Student: Which surface of the target does this binder cover? The target is a nuclear transport factor 2 family protein from Microbispora: MIRRHLASLLAVAVCTQMLASCTRTEPPTSPEAGQAERRGQALVAVVQCFVDHNVLARSEAESHSWFKNGKVQQTAALVDWASSHAETNFSGKTLQVWEDEATAGWPGWRCPL

The starting design is an 88-residue minibinder: SREARKLKRKLFLAIALTSFEEAAELMGLIFSELTKKLEKMPNISDEVVRKAVEIAEKIGAARSKEDLYRIANEIAELYREALREAAQ

Tutor: A mostly helical surface, with a nonpolar middle around Ala36, Gly40, Leu43 and Val79 and an acidic rim including Glu32, Asp80, Glu87, Glu99 and Asp100. The binder's first helix supplies most contacts. Every structure and outcome here is a model's prediction, with nothing measured.

Student: What does the first round do, with phenylalanine in place of Leu13 and asparagine in place of Thr18?

Tutor: The modelled interface deteriorates sharply. Leu13, in helix 1, sits against the target's Arg39, Leu43 and Val79, and loop residue Thr18 against its Thr75. Afterwards the binder cannot be placed reliably. The ring may be too bulky, but either edit could be responsible.

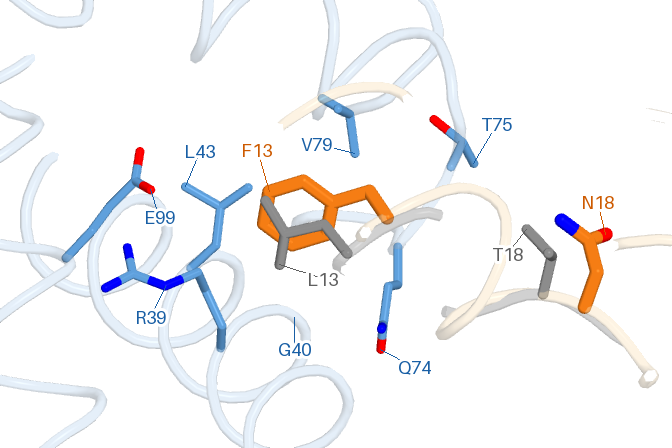
Phenylalanine in place of Leu13 and asparagine in place of Thr18, with old side chains gray, new ones orange, and target residues, including Leu43, Thr75 and Val79, blue. In every panel, a dashed line is a polar contact in that particular model; the text follows the consensus of the predictions, so the two can differ.

Student: And serine in place of Arg9?

Tutor: It is computed to be very unfavorable. This helix 1 arginine forms salt bridges with the target's Glu99 and Asp100 and touches its Gln96. Serine leaves no dependable pose, suggesting that those bridges outweigh repulsion from the target's nearby Arg39.

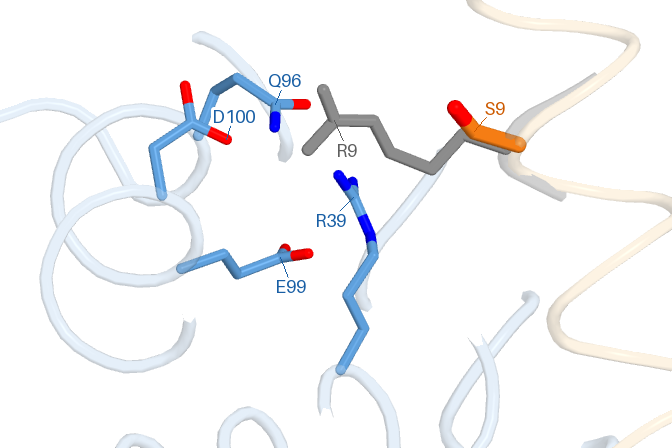
Serine in place of Arg9, beside target Arg39, Gln96, Glu99 and Asp100.

Student: What about tyrosine in place of Phe12?

Tutor: The modelled interaction gets much weaker. Phe12 lies against the target's Glu32 and Ala36, and with tyrosine the docking becomes uncertain. Perhaps the added hydroxyl finds neither room nor a partner.

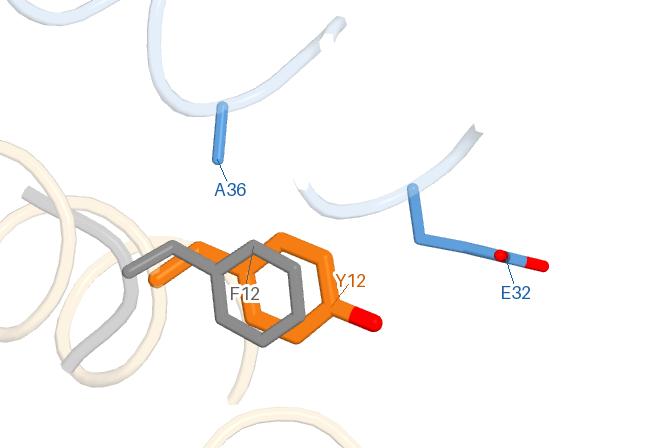
Tyrosine in place of Phe12, beside target Glu32 and Ala36.

Student: Serine in place of Asn43?

Tutor: The modelled interface improves. Neither residue at this loop position steadily touches the target, so contacts don't explain it. This design replaces the start as the incumbent, the one that further edits build on.

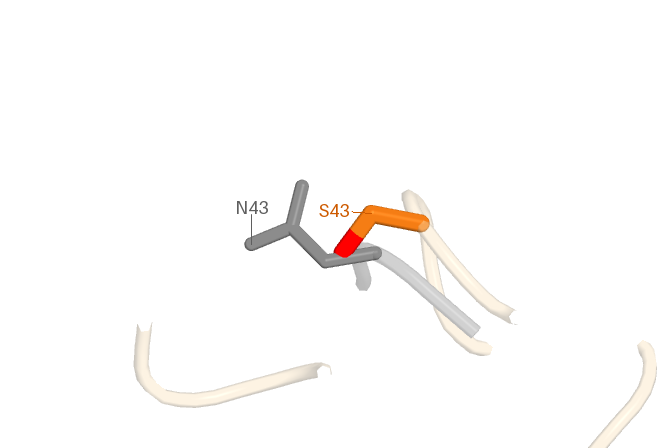
Serine in place of Asn43, with no target residue close enough to show.

Student: How does tyrosine in place of Glu25 fare?

Tutor: It is computed to be unfavorable, so Glu25 stays. The tyrosine reaches from helix 2 to the target's Met18, where glutamate has no lasting contact, and binder Arg9 no longer has target Arg39's like charge close by. Neither change explains the decline.

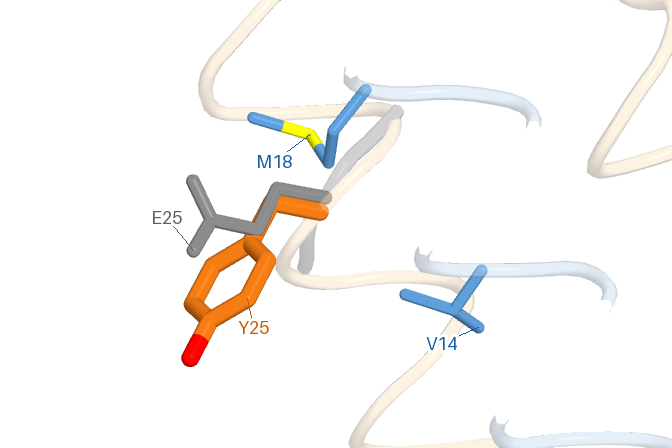
Tyrosine in place of Glu25, near target Val14 and Met18.

Student: And arginine in place of Ala62?

Tutor: The modelled interface deteriorates badly. This loop alanine has no regular target partner, yet arginine leaves the binder's placement unclear. The contacts offer no reason.

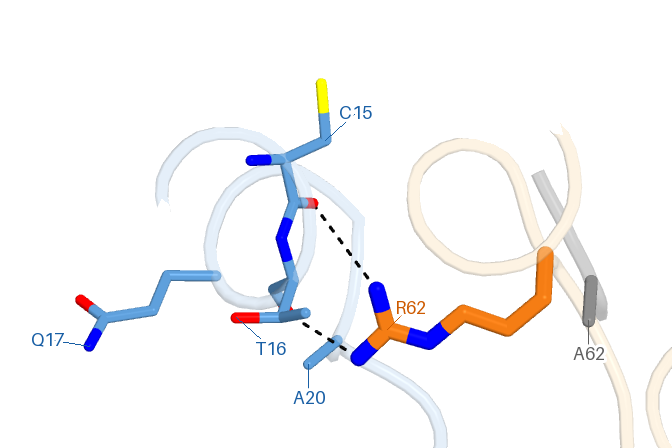
Arginine in place of Ala62, near target Cys15, Thr16, Gln17 and Ala20.

Student: What happens with glutamine in place of Lys10?

Tutor: The modelled interaction becomes far weaker. Lys10 pairs with the target's Asp80 and rests on its Ser83, while glutamine yields no trustworthy pose. Losing positive charge beside the acidic rim may be the cause.

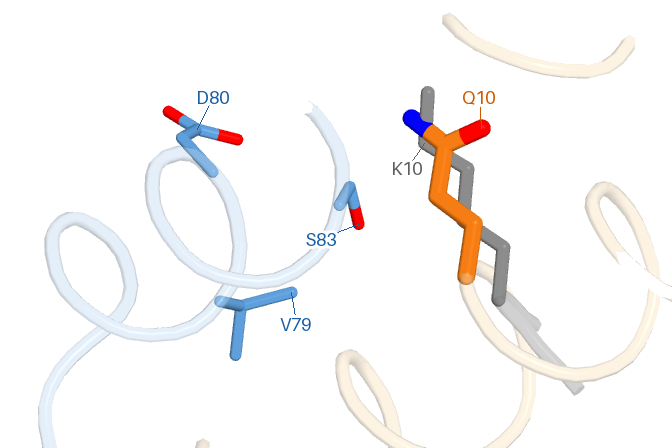
Glutamine in place of Lys10, beside target Val79, Asp80 and Ser83.

Student: The next round has leucine in place of Gly28. What follows?

Tutor: The modelled interaction gets stronger, and Leu28 joins the incumbent. Glycine in helix 2 only grazes the target's Val14, whereas leucine nestles against both that valine and target Gln17. Elsewhere, binder Val53 gains contact with target Leu9, while binder Lys10 loses its bridge to Asp80. Leucine plausibly fills a gap, and may also steady the helix.

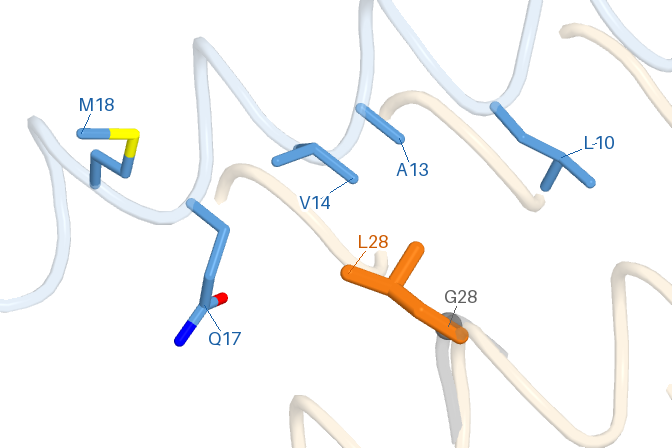
Leucine in place of Gly28, near target Val14, Gln17 and Met18.

Student: What about tyrosine in place of Ala14, with arginine in place of Glu57?

Tutor: The modelled interface improves greatly, and both edits carry forward. Ala14, in helix 1, scarcely reaches the target's Val79. Tyrosine covers target Ala76, Val79 and Asp80 and hydrogen-bonds to that aspartate. Binder Leu13 also picks up contact with Val79, while binder Arg9 loses a hydrogen bond to target Gln96. Position 57, in helix 3, has no steady contact either way. Tyrosine looks the likelier contributor, but this round doesn't separate them.

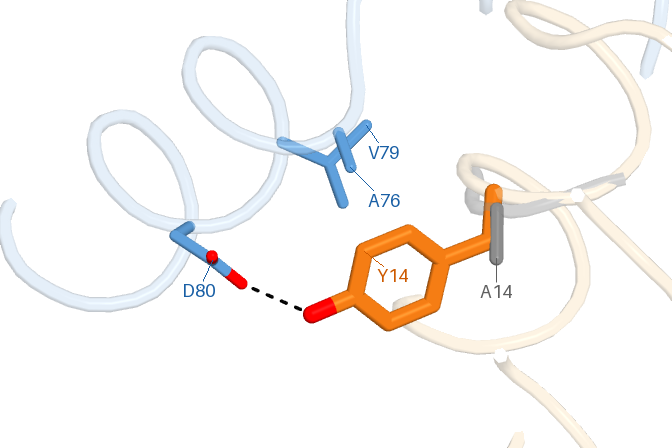
Tyrosine in place of Ala14, beside target Ala76, Val79 and Asp80, with the old binder overlaid on the new pose.

Student: Lysine in place of Arg80?

Tutor: The modelled interface is essentially unchanged, and the incumbent stays. Neither side chain engages the target from this helix 4 position. A new contact between binder Ser64 and target Glu26 brings no evident benefit.

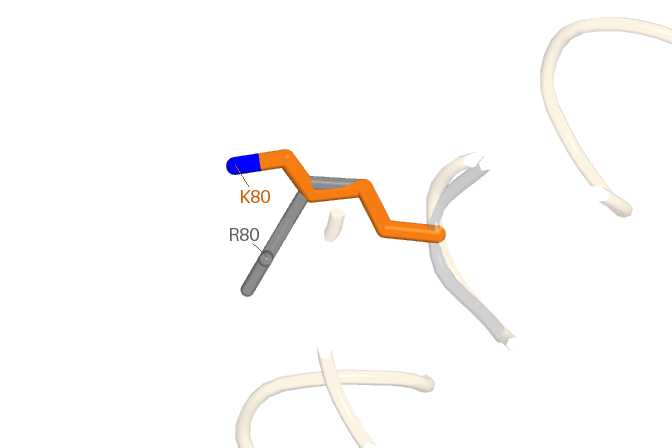
Lysine in place of Arg80, overlaid, with no target residue near enough to draw.

Student: And arginine in place of Leu13?

Tutor: That is computed to be highly unfavorable, with no reliable pose. Leucine suits the target's nonpolar Leu43 and Val79, whereas arginine would probably bury a charge there, next to the target's positive Arg39.

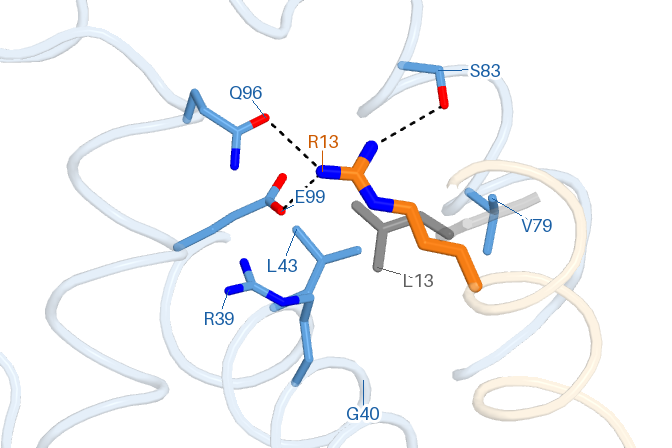
Arginine in place of Leu13, among target Arg39, Leu43 and Val79.

Student: How about tryptophan in place of Tyr14?

Tutor: The modelled interaction gets much weaker. Tryptophan still covers the target's Ala76, Val79 and Asp80, but the hydrogen bond is gone. Binder Thr18 also loses target Thr75, though binder Ala16 gains target Ala36. This suggests that tyrosine's hydroxyl and shape matter beyond aromatic bulk.

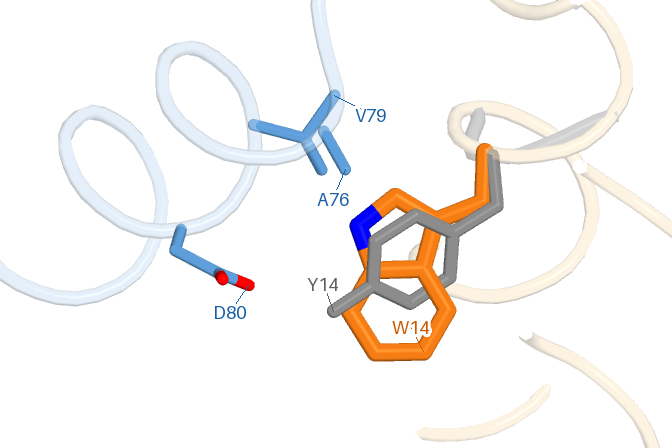
Tryptophan in place of Tyr14, overlaid beside target Ala76, Val79 and Asp80.

Student: Histidine in place of Arg9, together with serine in place of Glu66?

Tutor: The modelled interface deteriorates. Histidine still touches the target's Arg39 but gives up its Gln96 and both salt bridges. In helix 4, Glu66's hydrogen bond to target Ser30 gives way to a glancing contact with target Pro27. Both shorter side chains lose polar partners, so either could contribute.

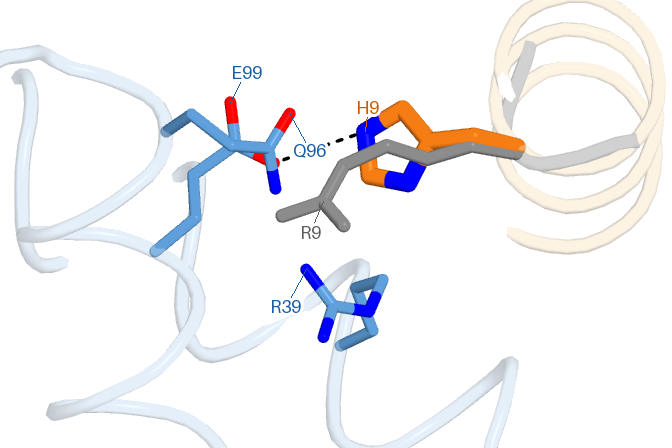
Histidine in place of Arg9, overlaid beside target Arg39, Gln96 and Glu99.

Student: What of valine in place of Ala16 and alanine in place of Ser64?

Tutor: Together they are computed to be strongly unfavorable. Position 16, in helix 1, shifts its contact from target Glu37 to Ala36, and loop position 64 loses a faint touch on target Glu26. Binder Tyr69 also loses its hydrogen bond to Glu37. Branched valine may disturb a close fit, though its effect isn't isolated.

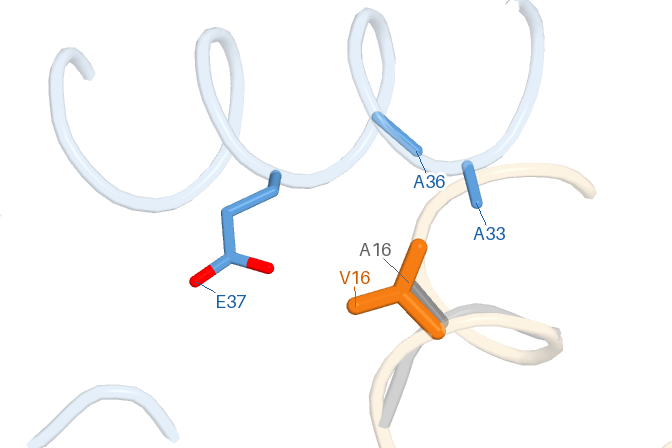
Valine in place of Ala16, overlaid beside target Ala33, Ala36 and Glu37.

Student: Aspartate in place of Leu17?

Tutor: The modelled interface deteriorates severely. Leu17, at the end of helix 1, lies against the target's Gly40, Gln74 and Val79. Aspartate gives no credible pose, probably because a carboxylate is costly to bury on this largely nonpolar patch.

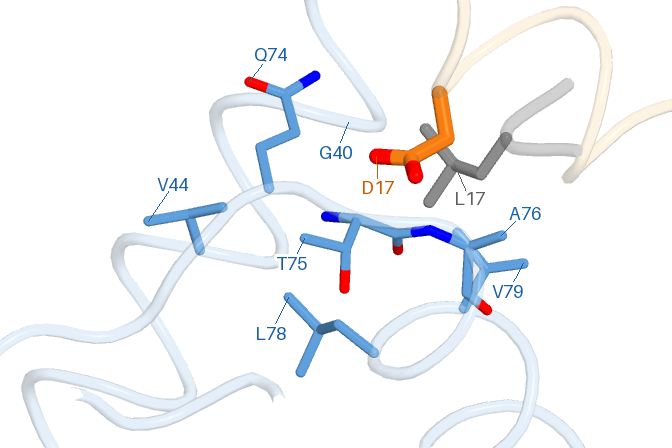
Aspartate in place of Leu17, among target Gly40, Gln74 and Val79.

Student: And tyrosine in place of Thr18, with tryptophan in place of Phe20?

Tutor: The modelled interaction gets far weaker. Thr18 fits against the target's Thr75 and Ala76, while Phe20, in helix 2, has no steady partner in the incumbent. With both enlarged, the pose is uncertain. Crowding is plausible, but cannot be pinned on either.

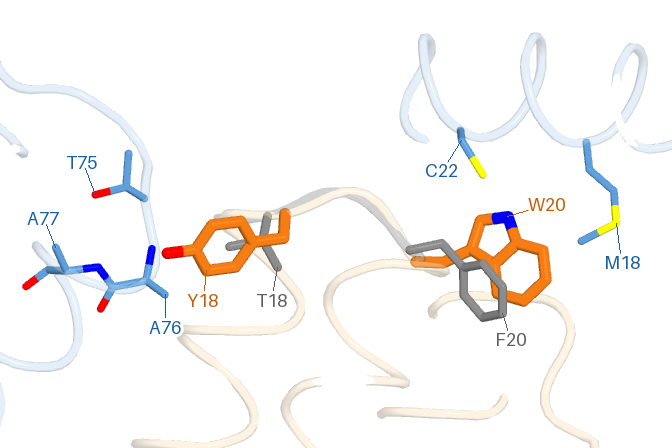
Tyrosine in place of Thr18 and tryptophan in place of Phe20, laid onto the earlier pose near target Met18, Cys22, Thr75 and Ala76.

Student: Which design comes out best?

Tutor: The one carrying Tyr14, Leu28, Ser43 and Arg57. Its modelled interface is much improved over the start and is confidently predicted: SREARKLKRKLFLYIALTSFEEAAELMLLIFSELTKKLEKMPSISDEVVRKAVEIARKIGAARSKEDLYRIANEIAELYREALREAAQ

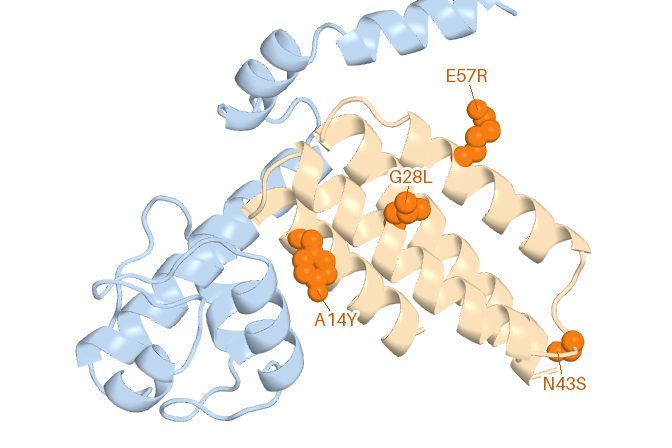
The whole final complex, with the target pale blue, the binder pale orange, and its changed side chains Tyr14, Leu28, Ser43 and Arg57 as orange spheres.

Student: So what does this target want from a binder?

Tutor: The predictions favor a first helix with Phe12, Leu13 and Leu17 on the nonpolar middle, and Tyr14 hydrogen-bonding to target Asp80. Positive side chains suit the rim: binder Arg2 meets target Glu87, Lys8 meets Glu32, and Arg9 meets Glu99 and Asp100. Lysine is also preferred to glutamine at position 10, although its salt bridge doesn't persist. Binder Leu28 is favored over glycine, and helix 4 adds hydrogen bonds from Glu66, Tyr69 and Asn73.

The predictions disfavor charge at binder positions 13 and 17, shorter side chains at 9, and larger aromatics at 12 and 14. More tentatively, since those edits come in pairs, they favor keeping positions 16 and 18 small.